# Nanobody design against a HicB family protein

The surface covered by the nanobody on this bacterial HicB family protein consisted of several strands, the loops beside them and one face of a helix. It presented a mixture of charged, aromatic and small nonpolar side chains. All structures and outcomes here were computed; none was measured in an assay.

Target sequence: MAKRAKKYTATVERDEAGWWVATVHGIVGVHTQGRTLEQVRERVREALAAARPGAILGEVVIKPQDLGALLRKVQAARQRAKKQDAEAQKLLRLAARELKAKGVGRRDAGELLGVSFQRVQQLVDE

Starting nanobody: QVKLEESGGGLVQAGGSLRLSCAASERTVSRRVMAWFRQAPGAEREFVAVIFWFRGRTYYADSVKGRFTISRDNAKVTVYLQMNNLKREDTAVYFCAVLPYAGAVLAPEHYGYWGQGTQVTVSS

The two are predicted to dock like this:
């Protein structure tokens, strides 16, 4: 019917012995397991292509069930930290440039911003 | 080299039961997909049942659902096929097979290790 390649979603879970196991949604006859996520991704792609010529692997959903909540917390905390750091650097750059525009010397600007006067120069020149 | 040894085949009357066993020679097989296939005279090998290590999932050919049960004993590295309410069309050589780490489980050409087979004959 359609000429476009059909995309299939796979779910990857960890078994009791620490192997990653992939199943493909909508296809009962495709199975893959591996010791690493990389192995499983490659093997499921190969197995899917063999079971359904022309099919391609789309989304891969990883469910480390016993660690999912902790991993979610880690990812969220790291994302918040990265965002805050980016905001701080943006504001520091803006402040250094504004202080220079108002005639504040680099030594005084460094004291106001809590950075070295060399860092003030870097921020202005960026 | 993995060796698979089937046992438990034989002659049985229609409506009867048999239990097939397949023992594997190496423990590394205990965490792989294992399956039963069968081949009637003059026919191609056909899928019967498969058992996955993960979650103990099983799948059956439509022709055997409700009558056959696949199970395994990981400590012995053995797979079983309990066959109930046997019919004449179940007559075949039954083969145990092991899938490599990935493949299409319904396709016999994707299985890497095979037993020599055990004959099941169902009489009227």

Numbering is sequential along each chain and does not follow an antibody scheme. Each trial was made on the running best, initially the starting nanobody, which could not be placed reliably on the target.

## CDR3 and neighbouring CDR2 residues

Trial 1 changed F to R at position 54 in CDR2, along with A to N at position 102 and A to H at position 104 in CDR3. The predicted effect on binding was destabilizing. Each substitution put a polar side chain in place of a nonpolar one, but neither design had a dependable pose, so no contacts explained the result.

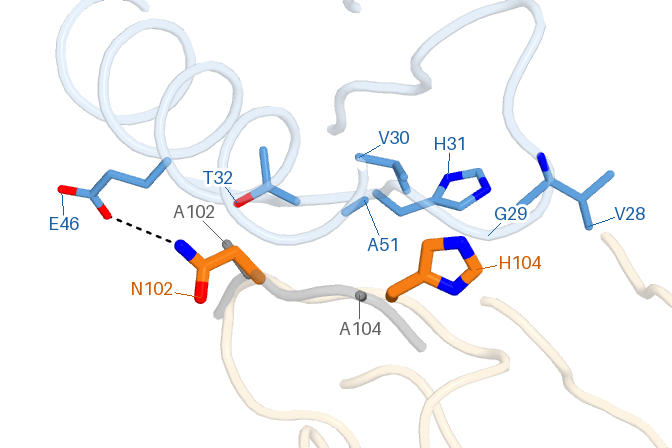
A to N at position 102 and A to H at position 104 near target G29, H31, T32 and A51, with old side chains gray, new ones orange and target residues blue. In every panel, a dashed line is a polar contact in that particular model; the text counts only contacts that most of the models share.

Trial 2 changed A to S at position 102. Set against the running best, its predicted binding was superior. The nanobody now had a defined pose, in which its S102 packed against target T32 and hydrogen bonded to that residue and to the backbone of target H31 and R43. Serine adds a hydroxyl with little extra bulk, which probably suited a tight, polar spot between strand and helix. This variant became the running best.

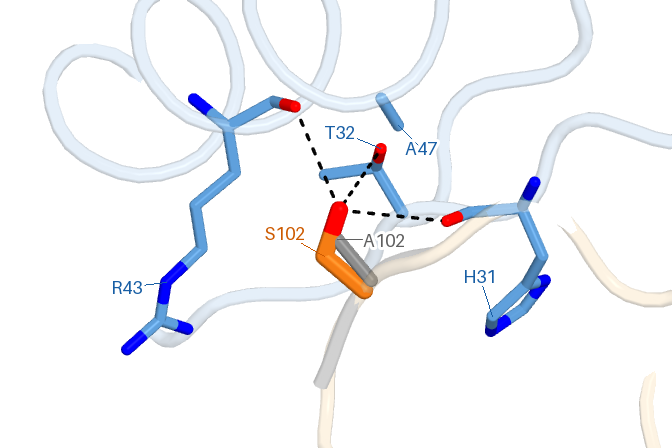
A to S at position 102, with target H31, T32, R43 and A47.

Trial 3 introduced P to E at position 108 and H to F at position 110, further along CDR3. The modelled affinity was compromised. Position 108 had no lasting contact in either form, while binder F110 rested against target A50, which the histidine had only grazed. Elsewhere, binder L99 came off target H31, and binder S102 lost its hydrogen bonds to target H31 and T32. The loop may have shifted at the expense of its central contacts, and neither substitution was kept.

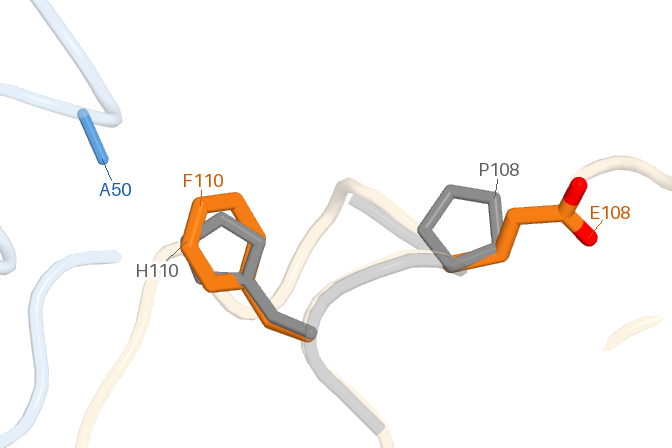
P to E at position 108 and H to F at position 110, with target A50.

Trial 4 combined F to N at position 52 in CDR2 with S to G at position 102. Relative to the running best, the pair reduced predicted binding. Binder F52 had packed against target H31, and binder S102 had linked the target's strand and helix. With both the ring and the hydroxyl removed, the pose became uncertain, and this trial could not separate their effects.

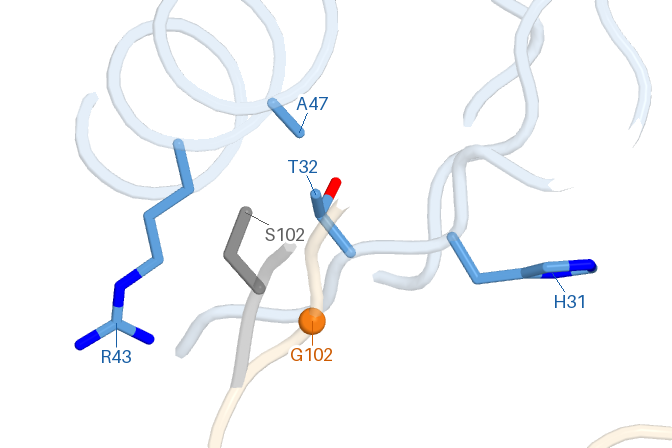
S to G at position 102, with target H31, T32, R43 and A47.

Trial 5 swapped F to H at position 54, Y to I at position 101 and G to K at position 103. The nanobody was expected to be a weaker binder as a result. In the running best, F54 lay across target E13, D15 and V21, and Y101 lay against target W19, Q33 and R43. The backbones of binder Y101 and G103 hydrogen bonded to those of target Q33 and H31, respectively, much as neighbouring strands do. The variant had no reliable pose. Lysine may have crowded this pairing, although the altered packing at the other positions could also have been responsible.

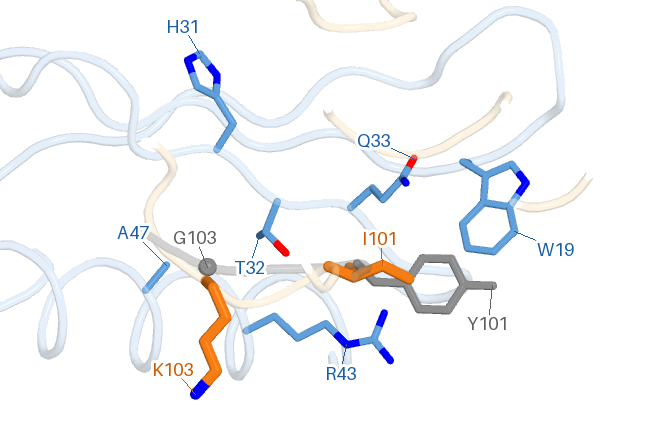
Y to I at position 101 and G to K at position 103, with target W19, H31, Q33 and R43.

Trial 6 changed only S to G at position 102, and the computed verdict was destabilizing for binding. Glycine has no hydroxyl to offer target T32 or the nearby backbone, and it makes a loop more flexible. As with the original alanine, no trustworthy pose emerged, which suggested that the hydroxyl mattered and that small size alone was insufficient. The binder kept S102.

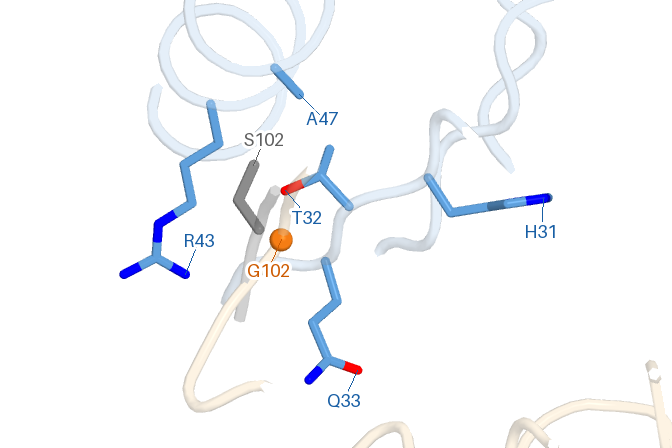
S to G at position 102, with target H31, T32, Q33, R43 and A47.

## The target's loops and helix face

Trial 7 changed R to T at position 31 in CDR1 and A to K at position 107 in CDR3. Compared with the running best, the variant was superior in modelled binding. Binder R31 had formed salt bridges with target D15 and E16 and packed against target E16 and A17; threonine retained only the backbone hydrogen bond to target Q33. Binder W53 also lost its contacts with target D15, V21 and H31.

Binder K107, however, hydrogen bonded to the backbone of target A50, where alanine had made no steady contact. Exposed salt bridges often contribute little because water competes for the charges, which may explain why their loss was tolerated. Neither substitution was tested alone, and both were carried forward.

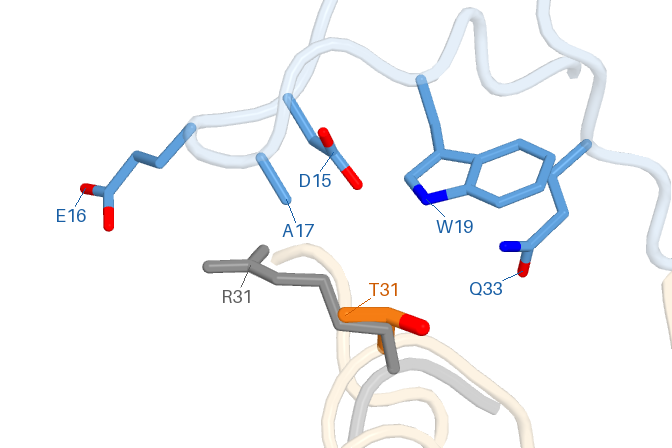
R to T at position 31, with target D15, E16, A17, W19 and Q33.

Trial 8 introduced L to F at position 106 in CDR3, giving an improved predicted affinity. Leucine had just brushed target G29, whereas phenylalanine packed against target V28 and G29. A glycine leaves its backbone exposed, and a flat ring probably covered that surface better than a branched side chain did. F106 joined the running best.

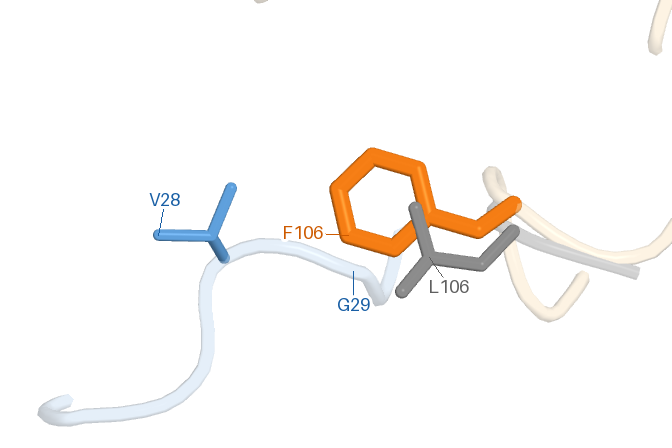
L to F at position 106, with target V28 and G29.

Trial 9 changed F to T at position 52, W to A at position 53 and A to V at position 104. Their joint effect on computed binding was to improve it. In CDR2, binder F52 had packed against target H31 and binder W53 had only skimmed target E16; neither replacement made a lasting contact. In CDR3, V104 packed against target A51 as alanine had, while binder V105 lost its packing against target V30 and H31.

Valine may have filled the space beside the helix better, or a slimmer CDR2 may have let the nanobody settle, but the contacts did not account for the gain. All three substitutions were kept.

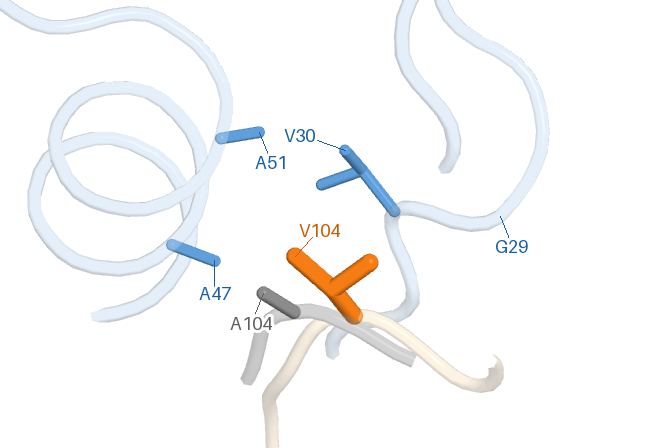
A to V at position 104, with target G29, V30, A47 and A51.

## The strand pairing and the flanks of CDR3

Trial 10 swapped V to G at position 33 in CDR1, F to I at position 54 and G to L at position 103. This was predicted to leave a far weaker binder. Binder V33 had packed against target H31, binder G103 had paired with that residue's backbone, and binder F54 had covered target E13, R14, D15 and V21. The variant could not be positioned with confidence. Removing one side chain beside target H31 while adding bulk at the backbone pairing plausibly spoiled the fit, though the loss of the ring may have contributed too.

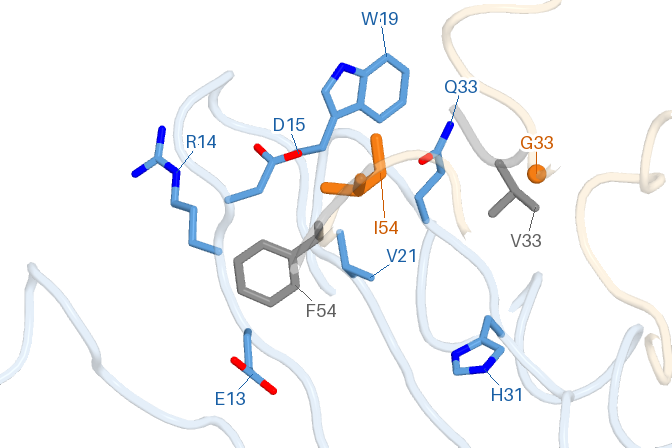
F to I at position 54 and V to G at position 33, with target E13, R14, D15, V21 and H31.

Trial 11 changed L to W at position 99, Y to E at position 101 and G to D at position 103, all in CDR3. The prediction was strongly destabilizing for binding. Binder L99 had rested against target H31, while binder Y101 and G103 ran along the same target strand. Again no dependable pose remained. A much larger side chain and two carboxylates, which are costly to shield from water, probably suited this closely packed stretch poorly.

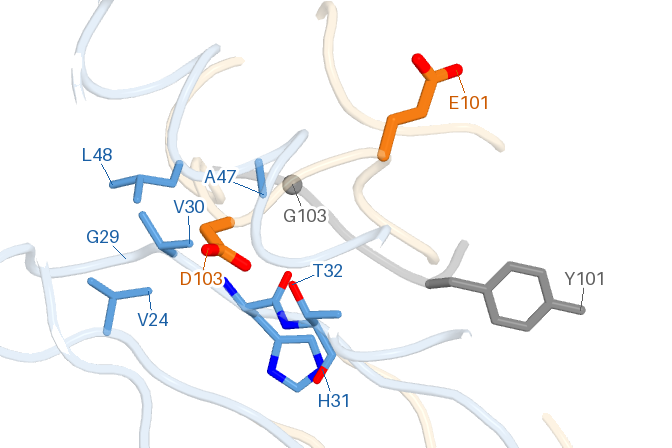
Y to E at position 101 and G to D at position 103, with the variant laid onto the earlier design's pose near target V30, H31, T32 and A47.

Trial 12 changed P to E at position 108 alone. Its predicted binding was about indistinguishable from that of the running best. Neither residue engaged the target steadily, which probably explained the tolerance and pointed to F110 as the likelier cause of the loss in trial 3. The running best retained proline.

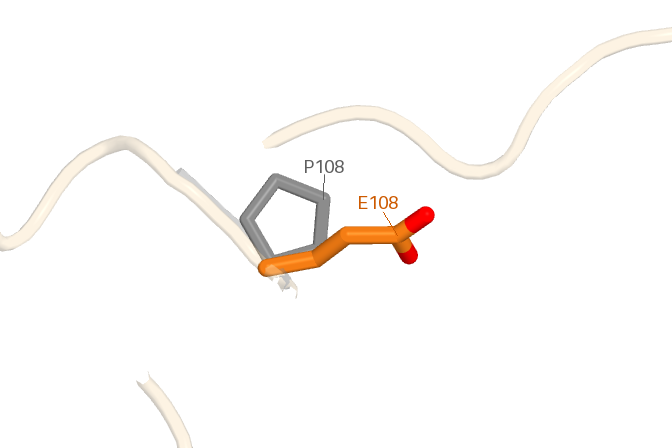
P to E at position 108, with no target residue close enough to be drawn.

Trial 13 introduced Y to E at position 101 and K to P at position 107. The expected affinity was severely compromised. Binder E101 kept the backbone pairing with target Q33, still packed against target W19 and R43, and gained a salt bridge to the latter, but it no longer packed against target Q33. Proline gave up what had become a slight contact between binder K107 and target A50.

Although binder V104 gained packing against target A50, binder S102 lost its hydrogen bonds to target H31, T32 and R43. Either substitution could have distorted the loop, and the new salt bridge evidently did not compensate.

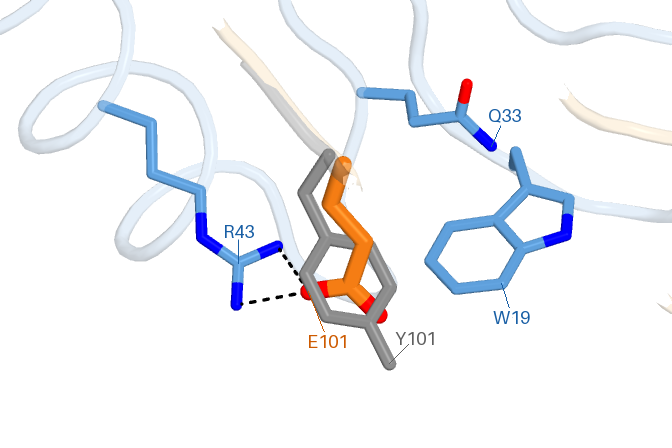
Y to E at position 101, with target W19, Q33 and R43.

Trial 14 changed G to A at position 112, near the end of CDR3. This did essentially nothing to modelled binding. Neither residue had a persistent contact with the target, and the loop apparently had room for the methyl group. The running best was unchanged.

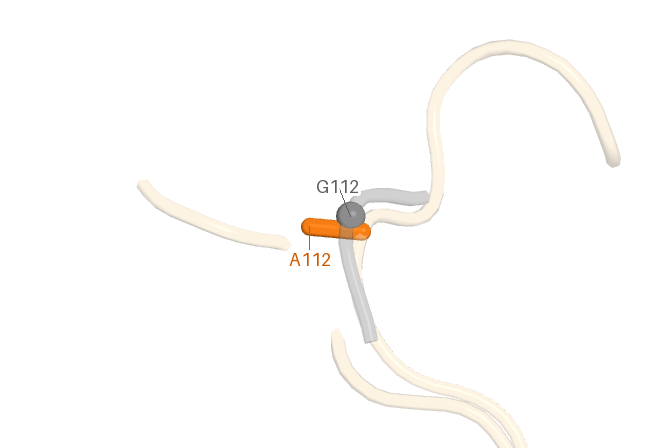
G to A at position 112, with no target residue near enough to show.

## The acidic patch and the outer positions of CDR3

Trial 15 swapped F to D at position 54 and V to T at position 104, leaving what was predicted to be a much weaker binder. Of the target residues that binder F54 had covered, aspartate packed only against V21, and it brought a negative charge close to target E13. Binder T104 lost valine's packing against target A51 and merely grazed target G29.

Binder T31 and T52 picked up packing against target A17 and H31, respectively, while binder S102 lost its hydrogen bond to the backbone of target R43. Charge repulsion and a hydroxyl at a nonpolar site were both plausible causes of the drop.

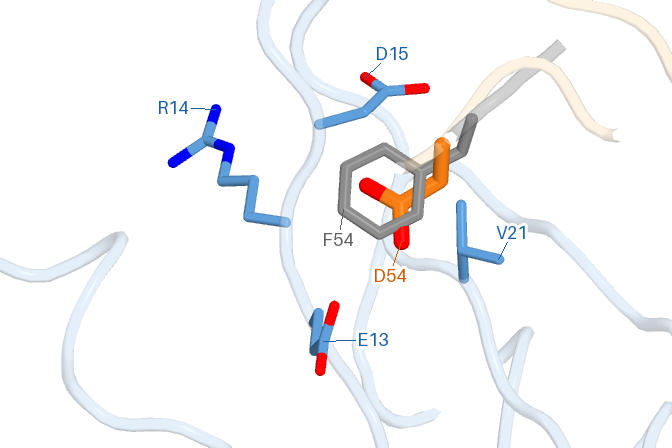
F to D at position 54, with target E13, R14, D15 and V21.

Trial 16 changed P to K at position 100, P to E at position 108 and G to A at position 112. The computed effect was stabilizing for binding. None of these CDR3 positions held a steady contact before or after, and binder S102 lost its hydrogen bond to the backbone of target H31, so the contacts offered no explanation. Because E108 and A112 had each been neutral in the binder, K100 or the combination was presumably responsible, perhaps through the shape of the loop. All three were carried forward.

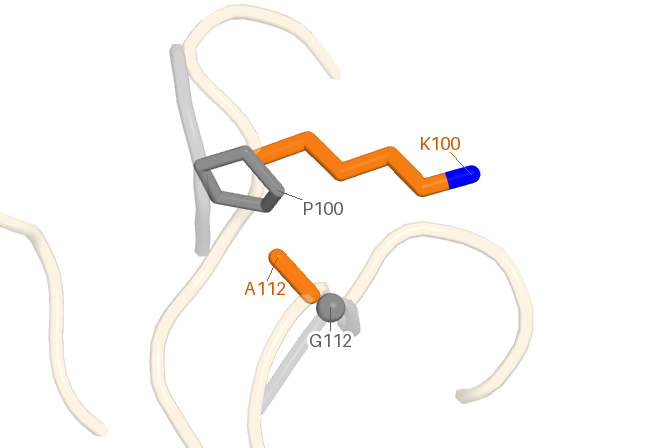
P to K at position 100 and G to A at position 112, with no target residue close enough to appear.

Trial 17 changed R to D at position 55 in CDR2. Set against the running best, its predicted binding was inferior. Arginine had formed a salt bridge with target E13 and a hydrogen bond with target Q65. Aspartate made neither, and the neighbouring binder F54 lost its packing against target V21. A short, negative side chain probably lacked both the reach and the charge for this acidic patch, and the binder kept R55.

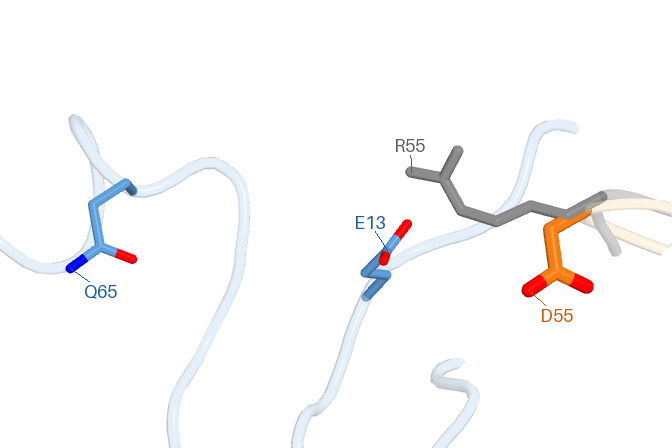
R to D at position 55, with target E13 and Q65.

## The whole interface

The overall best was the design from trial 16. It had a confidently modelled interface and was predicted to bind far better than the starting nanobody.

Final nanobody: QVKLEESGGGLVQAGGSLRLSCAASERTVSTRVMAWFRQAPGAEREFVAVITAFRGRTYYADSVKGRFTISRDNAKVTVYLQMNNLKREDTAVYFCAVLKYSGVVFKEEHYAYWGQGTQVTVSS

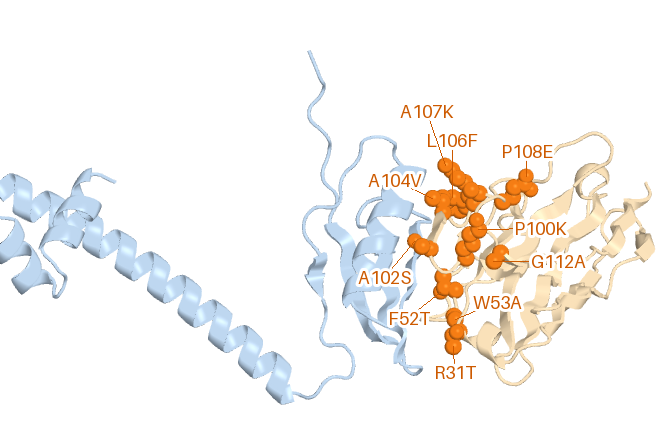
The whole final complex, with the target pale blue, the binder pale orange and side chains that differ from the start as orange spheres.

The predictions favored a CDR3 laid along the target strand from H31 to Q33. In the binder, this meant an aromatic Y101 against target W19 and R43, a small hydroxyl-bearing S102 between target T32 and the helix, and G103 at the backbone pairing. The binder's nonpolar V33 and L99 supported this core by packing against target H31, while binder T31 met target W19 and Q33.

Further along the binder, a small nonpolar V104 met target A51, the backbone of V105 paired with target G29, and K107 reached the backbone of target A50. Aromatic rings suited the adjacent target loop, with binder F106 over V28 and G29 and binder Y59 against V28. At the acidic patch around target E13, the favored binder residues were an aromatic F54 and a long, positive R55. Single substitutions supported the binder's S102, F106 and R55; the other preferences were inferred from contacts or combined substitutions.

The predictions disfavored an acidic residue at binder position 55 and loss of the hydroxyl at position 102. They also went against every combination that replaced the binder's F54 or Y101 or put a side chain at position 103, even one that gained a salt bridge.